Side-chain swaps in a minibinder against a bacterial DUF3127 domain-containing protein

Target sequence: MSFDVTGKLVEKFDEQQVNDTFKKREFVIEVSSYNNASTYTDFLKFQLVQDKCALIDNFGVGSSVKVHFNLKGRKWEKDGNTMYFNMLDAWRIENNTDQVSNSFDDGIVVPENEDVPF

Starting binder, 68 residues: SMLERRLAMLKDELDTLYMFELMAREFKEMMERKKGGAAKVRMAEMYMEDFQAEIAEVKRQIREVEAQ

Predicted starting complex, target first:
């Protein structure tokens, strides 16, 4: 299942060539939520792997972005020890352009030529 | 094709395993700098070995698909 989140790009890390065949890049967005006079801020670090490292090149720090990502995780368990590994694996980044697409008050449409009968 | 789809899935799995092996390596390096971290270093080495074994198996499957 694909997820998305909107936030402000606050940090871009350099691309890292991890080994001969694998590269990655990281970036951070700031996500603010408002709930009953409280503001909550989260800083979310995303991974871009391989060819996806280039996706952040078109965005500057301070930009409002929508990030599409997969949640990926592993449980490791051996000899009575357990460890969980999680990551936010980003696969699409776009401008967060405010669009009125799902507004409940968007039910009135003035048709063109409604006042002009055929 | 089905083979191209399987290859794409295997390559995605490989990239995911590389990321988790790297996370285990970074944890190991952090614990190496802490006094009393030797037990956690050994544990991280076990995580890394398991991820490396999975990486080797996925690479084998990729070669198998590519030979078809």
């Amino acid at each position: 299942m694909s997820f998305d989140v909107t936030g402000k790009l606050v940090e871009k890390f350099d691309e890292q060539q991890v080994n001969d065949t694998f590269k990655k890049r990281e970036f951070v967005i700031e996500v603010s939520s408002y709930n009953n006079a409280s503001t909550y801020t989260d800083f979310l670090k995303f991974q871009l792997v391989q060819d996806k490292c280039a996706l952040i090149d078109n965005f500057g720090v301070g930009s409002s972005v929508k990030v599409h990502f997969n949640l990926k995780g592993r449980k490791w368990e051996k000899d009575g020890n357990t460890m969980y590994f999680n990551m936010l694996d980003a696969w699409r980044i776009e401008n967060n352009t405010d669009q009125v697409s799902n507004s409940f008050d968007d039910g009135i449409v003035v048709p063109e030529n409604e006042d002009v009968p055929f | 094709s089905m083979l191209e789809r399987r290859l794409a899935m295997l390559k995605d799995e490989l990239d995911t395993l590389y990321m988790f092996e790297l996370m285990a390596r970074e944890f190991k390096e952090m614990m190496e700098r802490k006094k009393g971290g030797a037990a956690k270093v050994r544990m991280a080495e076990m995580y890394m070995e398991d991820f490396q074994a999975e990486i080797a198996e996925v690479k084998r499957q990729i070669r198998e698909v590519e030979a078809q």

The site lies mostly on the target's strands. It mixes aromatic and nonpolar residues (F22, W76, M83, F85, M87) with basic ones (K72, R74, K78), and takes in loop residues T21 and Q50. The binder meets it with two helices.

All structures and changes in binding here are computed, and none is measured. Each mutant is built on the best design so far, initially the starting binder, and compared with it. Swaps are always in the binder, and target residues are labelled as such.

1. D15K and D50G. D15, in helix 1, lies against target F22 and hydrogen-bonds to target Q50. D50, in helix 2, hydrogen-bonds to target W76 and forms a salt bridge with target K78. This variant is predicted to be a far weaker binder than the starting design. No reliable pose emerges. Losing both carboxylates may be responsible, and glycine may also loosen the helix.

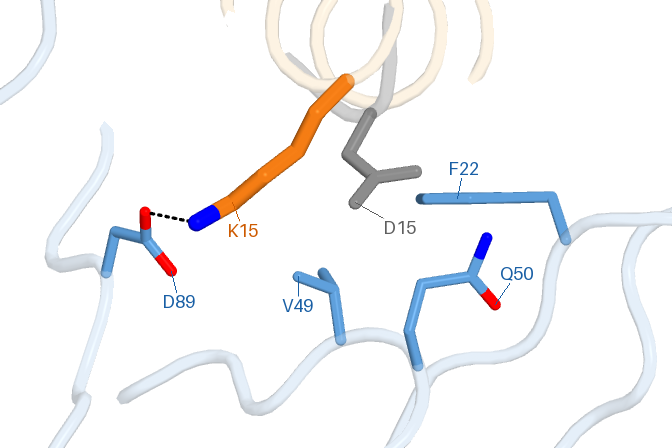
D15K near target F22, V49, Q50 and D89, with the old side chain gray, the new one orange and the target's residues blue. Dashes in these pictures mark polar contacts in a single prediction; some don't hold up in repeat predictions, and the text doesn't count them.

2. L17R. L17, in helix 1, only grazes target R74. The binder with L17R is predicted to underperform the best design so far. The new arginine sits close to target R74, and F20 loses touch with target N86. Repulsion between the positive charges is the likely cost.

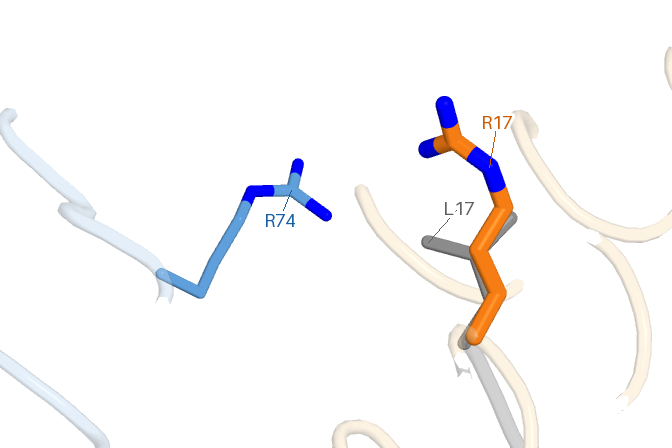
L17R beside target R74.

3. Y18K and V58T. Y18, in helix 1, rests on target F22, while V58, in helix 2, has no lasting target contact. When both swaps are introduced, predicted binding improves, and both are carried forward. K18 still lies on target F22 and adds hydrogen bonds to target T21, including its backbone. T58 stays clear of the target. The loop bonds are a plausible explanation, though neither swap is tested alone.

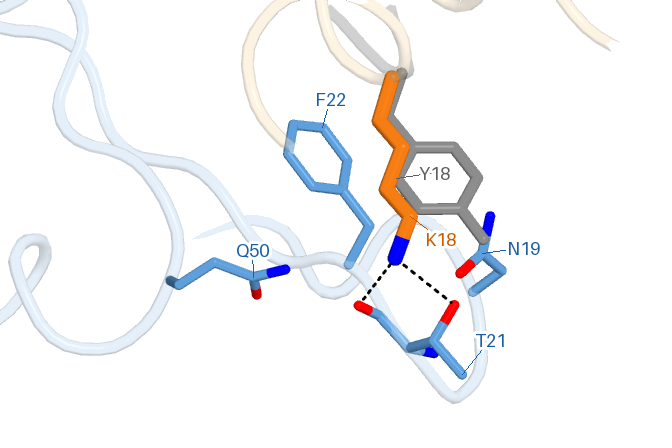
Y18K with target N19, T21, F22 and Q50.

4. M19L and F20Y. In helix 1, M19 touches target F22, K24, Q47 and M87, and F20 nestles among target K72, G73, R74, F85, N86 and M87. In the presence of these swaps, modelled binding appears greatly diminished. L19 keeps methionine's partners and adds target V49. Y20 hydrogen-bonds to the backbone of target G73 but leaves target K72 and N86, while E13 and K18 lose their polar links. Accommodating the hydroxyl may shift the helix, although L19 could share the blame.

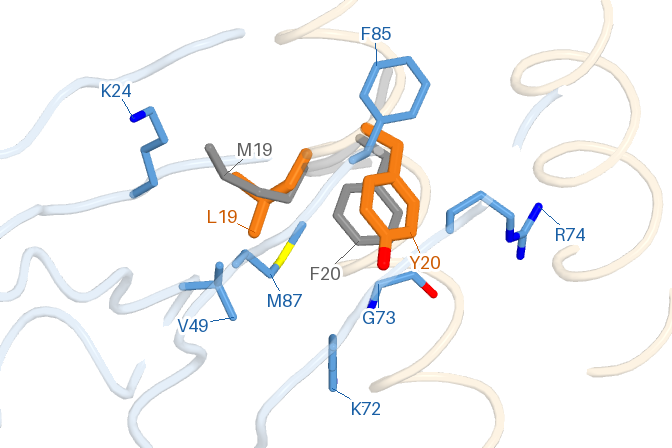
F20Y and M19L among target K24, V49, K72, G73, R74, F85 and M87.

5. L17M and M19E. L17 brushes target R74, and M19 lies among target F22, K24, Q47 and M87. The binder bearing both swaps is expected to engage the target far less tightly than the best design so far does. The model finds no dependable pose. A carboxylate in methionine's partly nonpolar niche is the likelier culprit, as burying a charge is costly.

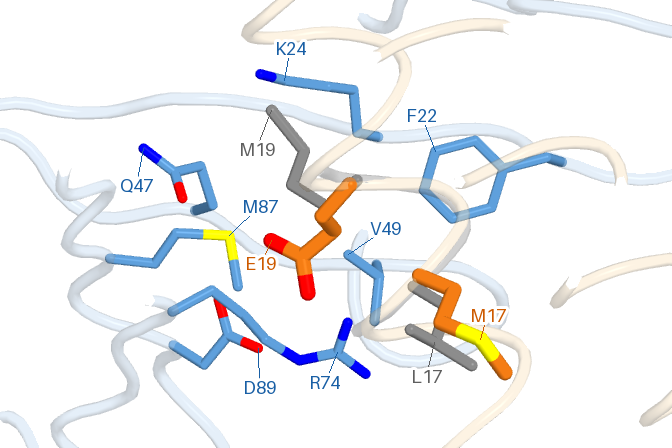
M19E and L17M with target F22, K24, Q47, V49, R74, M87 and D89.

6. M23Y and D50E. M23, in helix 1, contacts target F85, and D50 lies against target W76 while pairing with target K78. This mutant, set against the best design so far, is a much weaker binder in the prediction. Y23 hydrogen-bonds to target Q47 and touches target F85 and M87, but E50 hardly reaches target K78, and A24 comes off target F85. The longer acid may be misplaced, or the tyrosine too bulky.

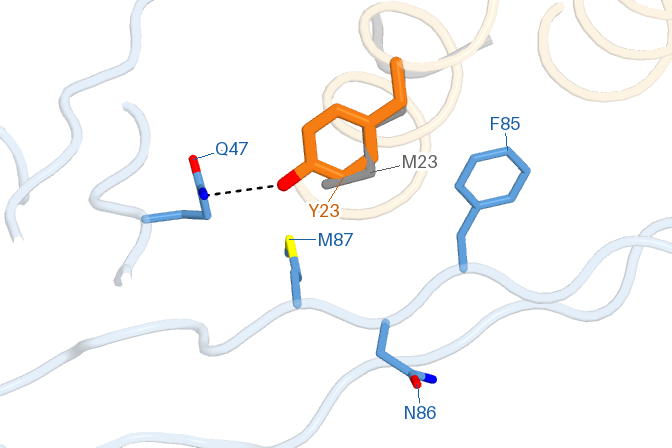
M23Y with target Q47, F85, N86 and M87.

7. E13A and M23Q. E13, in helix 1, forms a salt bridge with target R74, and M23 rests on target F85. The binder with these swaps is predicted to outbind the best design so far, and both are kept. A13 makes no steady contact. Q23 stays on target F85 and adds a hydrogen bond to the backbone of target N86. That bond may offset the lost bridge, or alanine may help by favoring the helix.

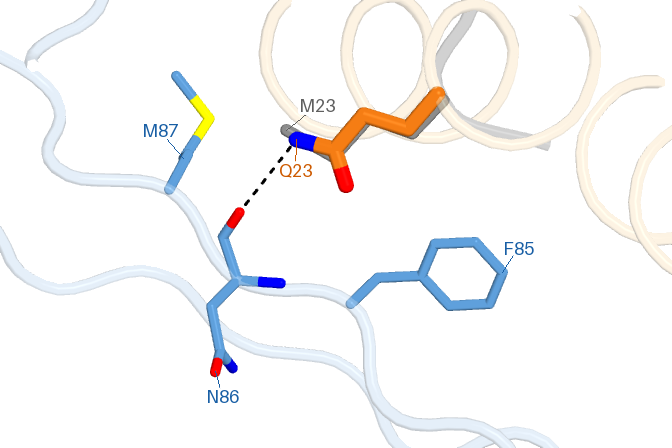
M23Q with target F85, N86 and M87.

8. K18Y and Q23M. K18 contacts target T21 and F22, and Q23 contacts target F85 and the backbone of target N86. When both starting residues are restored, computed binding declines. Y18 keeps lysine's partners, including a hydrogen bond to target T21, whereas M23 moves to target M87 and cannot make the backbone bond. At least one of K18 and Q23 therefore seems useful, and the contacts point toward Q23.

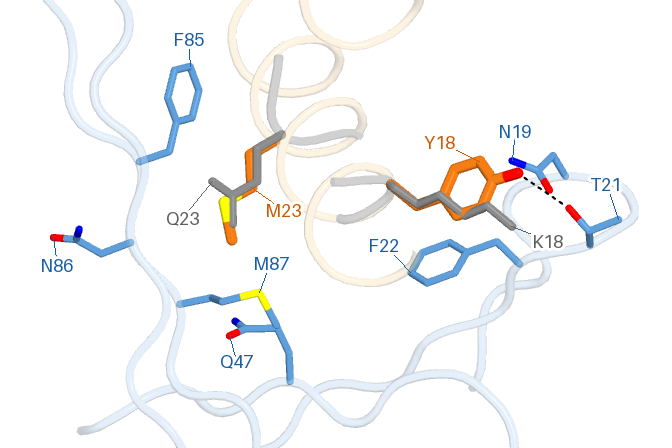
K18Y and Q23M with target N19, T21, F22, Q47, F85, N86 and M87.

9. K18I and F51M. K18 hydrogen-bonds to target T21 and lies on target F22, while F51, in helix 2, touches target R74 and F85. With these swaps present, predicted binding appears diminished. I18 retains only target F22, M51 retains only target R74, and D15 loses target Q50. Either the missing hydrogen bonds or the missing aromatic contact could account for the drop.

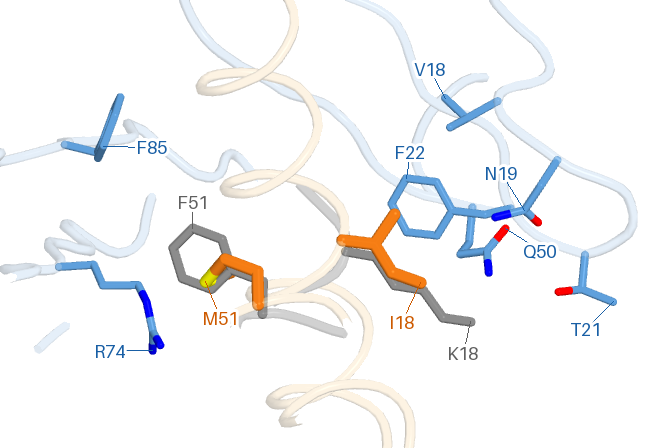
K18I and F51M with target T21, F22, Q50, R74 and F85.

10. D15E and M46I. D15 touches target V49 and hydrogen-bonds to target Q50. M46, in helix 2, lies against target W76 and K78. The binder bearing this pair is modelled to engage the target less tightly than the best design so far does. Both new residues keep the same neighbors, but E15 lacks the hydrogen bond. Aspartate's shorter reach may suit that bond, though branched isoleucine could also carry a cost.

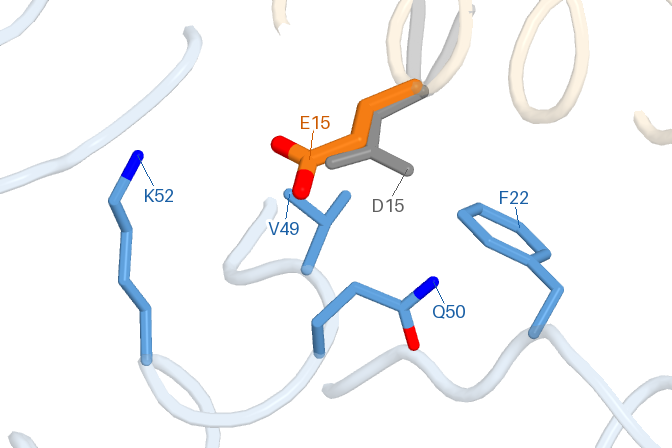
D15E with target F22, V49, Q50 and K52.

11. E54Q. E54, in helix 2, forms a salt bridge with target R74. The E54Q variant, set against the best design so far, is predicted to be a far weaker binder. Q54 still hydrogen-bonds to the arginine, but D50 loses its bonds to target W76 and K78. Since the amide is close to the acid in size, the charge itself probably anchors this stretch of helix.

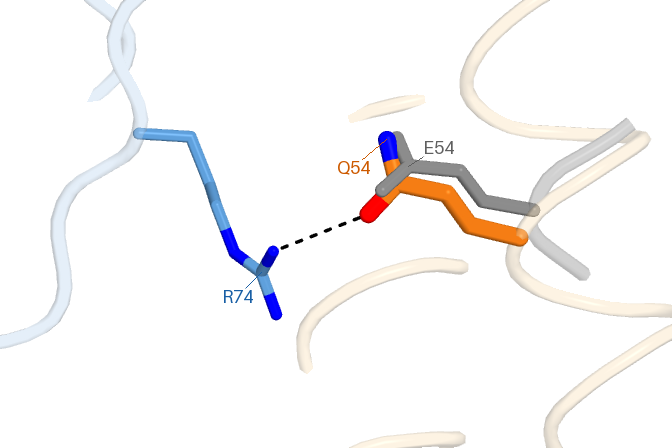
E54Q beside target R74.

12. Y47A. Y47, in helix 2, presses against target W76, M83 and F85. The binder with Y47A is predicted to outbind the best design so far by a wide margin, and the swap is carried forward. A47 touches only target W76, while F27 and M43 now reach target M83. The ring may have been a wedge, and removing it seems to let its neighbors settle onto the target.

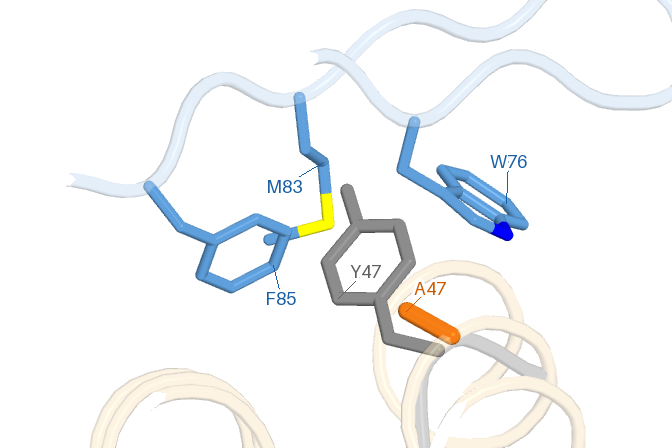
Y47A with target W76, M83 and F85.

13. F20R. F20 sits between target K72, G73 and R74 on one strand and target F85, N86 and M87 on another. When F20R is introduced, modelled binding declines. R20 hydrogen-bonds to the backbone of target K72 but lies against only target R74 and F85. Arginine probably fills the space less well than a nonpolar ring, and it brings positive charge into basic surroundings.

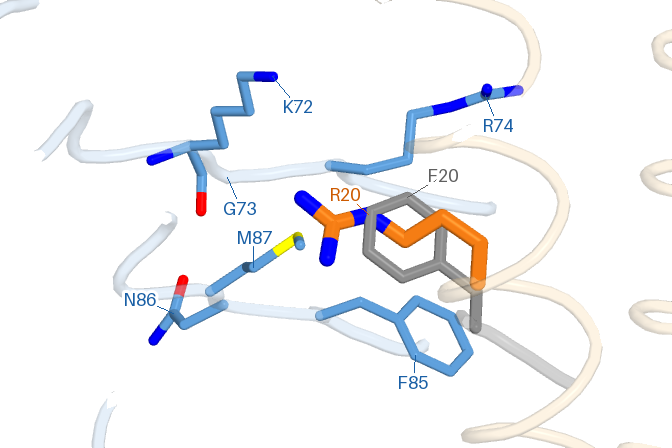
F20R among target K72, G73, R74, F85, N86 and M87.

14. A24D. A24, in helix 1, touches target F85. In the presence of A24D, computed binding appears diminished. D24 keeps that contact, and D50 gains packing against target W76, so the contacts alone do not explain the decline. A carboxylate beside a phenyl ring may shed water without gaining a partner.

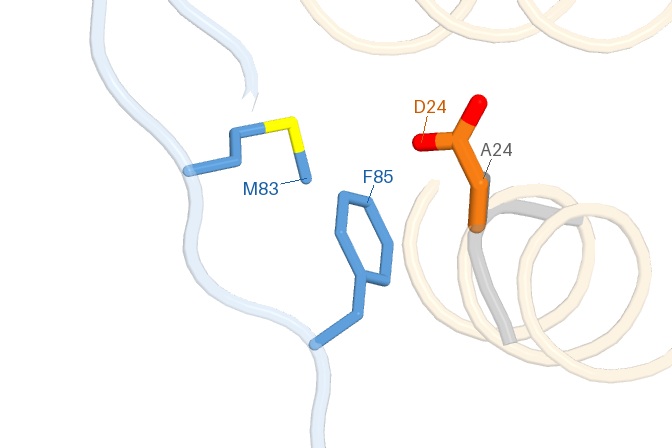
A24D with target M83 and F85.

15. D50I and F51R. D50 bonds to target W76 and K78, and F51 lies against target R74 and F85. The binder bearing both swaps is predicted to engage the target far less tightly than the best design so far does. Its pose cannot be placed with confidence. Isoleucine cannot make aspartate's bonds and arginine may repel target R74, so either could be responsible.

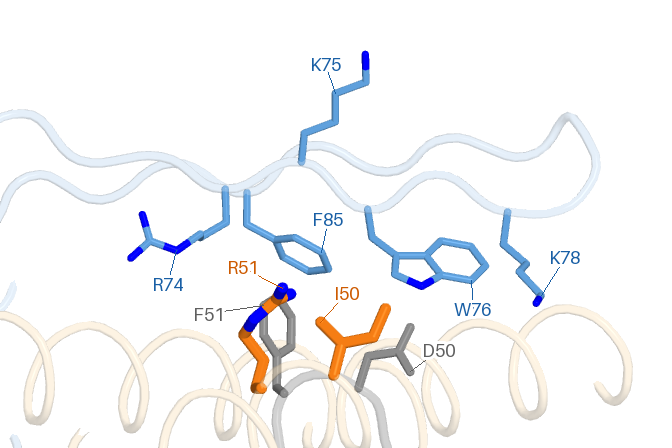
F51R and D50I with target R74, K75, W76, K78 and F85.

16. F20Y and A24R. F20 spans the strands carrying target R74 and F85, and A24 also touches target F85. Compared with the best design so far, this mutant is expected to be a much weaker binder. Y20 keeps only target R74 and F85, and R24 lies on target M83 and F85. K18 and Q23 lose hydrogen bonds, and F27 leaves target M83. The added bulk may displace helix 1. Both mutants with Y20 fare badly, but each carries another swap.

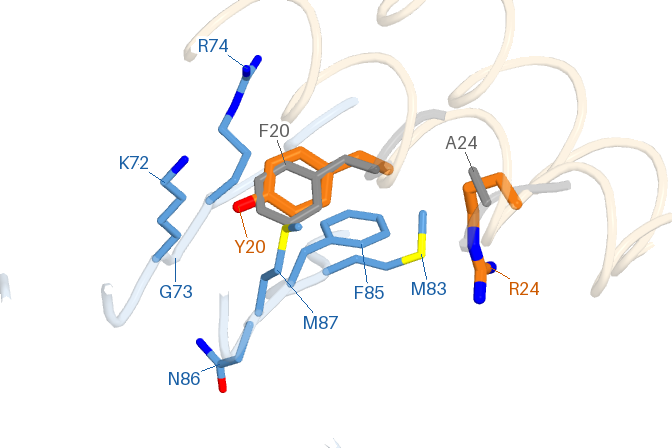
F20Y and A24R with target K72, G73, R74, M83, F85, N86 and M87.

17. A47F. A47 touches target W76. The binder with A47F is predicted to fall far short of the best design so far. F47 recovers tyrosine's old contacts with target W76, M83 and F85, while M43 loses target W76 and M83. Both rings do poorly relative to alanine, which suggests that the trouble is bulk rather than the hydroxyl.

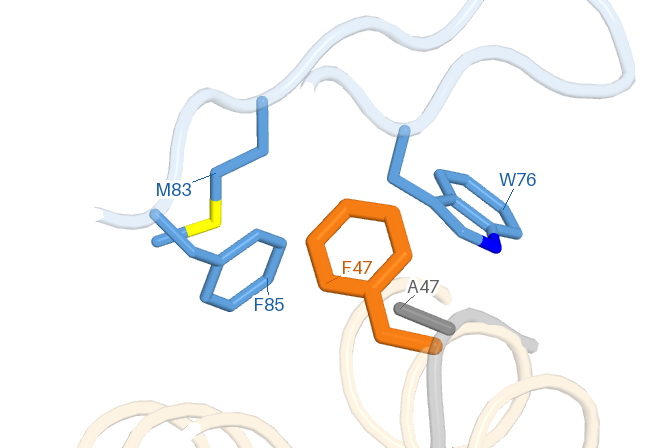
A47F with target W76, M83 and F85.

18. F20W. F20 contacts target K72, G73, R74, F85, N86 and M87. When F20W is introduced, predicted binding holds steady, and the swap is not adopted. W20 keeps all the same partners, and T16 gains contact with target M87. The site apparently has room for a larger, mostly nonpolar ring but does not reward it.

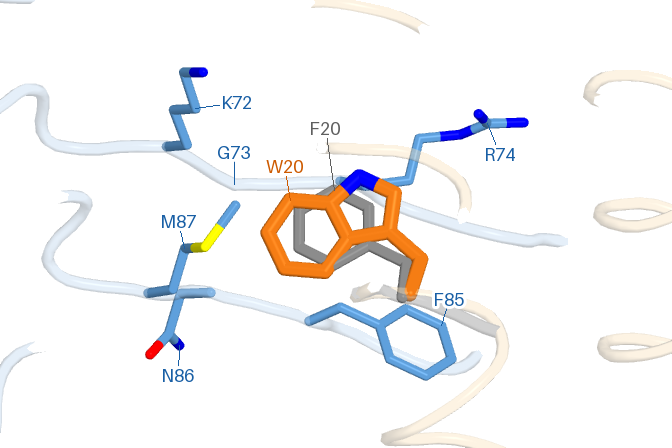
F20W among target K72, G73, R74, F85, N86 and M87, with the old binder laid onto the new pose.

19. D15N and F20I. D15 hydrogen-bonds to target Q50, and F20 covers target K72 to R74 and F85 to M87. In the presence of these swaps, modelled binding appears diminished. N15 preserves the hydrogen bond and touches target V49, while I20 loses target K72, G73 and N86. Isoleucine probably underfills the site, although the lost charge at position 15 may matter too.

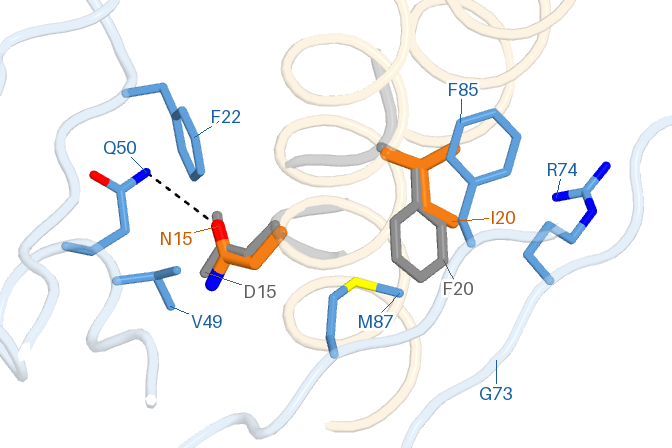
F20I and D15N with target F22, V49, Q50, G73, R74, F85 and M87.

The best design overall comes from mutant 12 and carries E13A, Y18K, M23Q, Y47A and V58T. It is predicted to bind far better than the starting design, with a confidently modelled interface.

Final sequence: SMLERRLAMLKDALDTLKMFELQAREFKEMMERKKGGAAKVRMAEMAMEDFQAEIAETKRQIREVEAQ

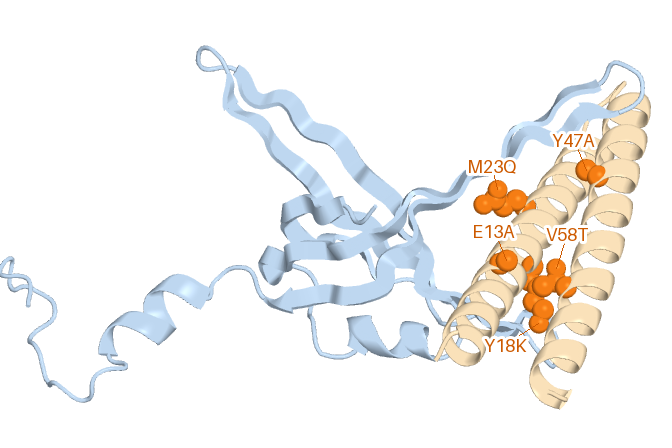
The final complex, with the target pale blue, the binder pale orange and the side chains that differ from the start as orange spheres.

Against this target, the predictions favor a broad, largely nonpolar ring at binder position 20, either phenylalanine or tryptophan, lying across the strands that carry target R74 and F85. They favor alanine at 47, which seems to let F27 and M43 reach target M83, and alanine over aspartate at 24. M19 and F51 supply further nonpolar contact, though neither is tested alone.

Among polar contacts, the clearest preference is for the negative charge of E54 facing target R74. Evidence from paired swaps also supports D50 at target W76 and K78, D15 at target Q50, K18 at target T21, and Q23 at the backbone of target N86. D12 and T16 bond to target K72 in the final design but remain untested, while the salt bridge from E13 appears dispensable.

The predictions argue against arginine near target R74 at positions 17 and 20, an acid against target F85 at 24, a neutral amide at 54 and an aromatic ring at 47, where a side chain that touches more of the target gives weaker predicted binding.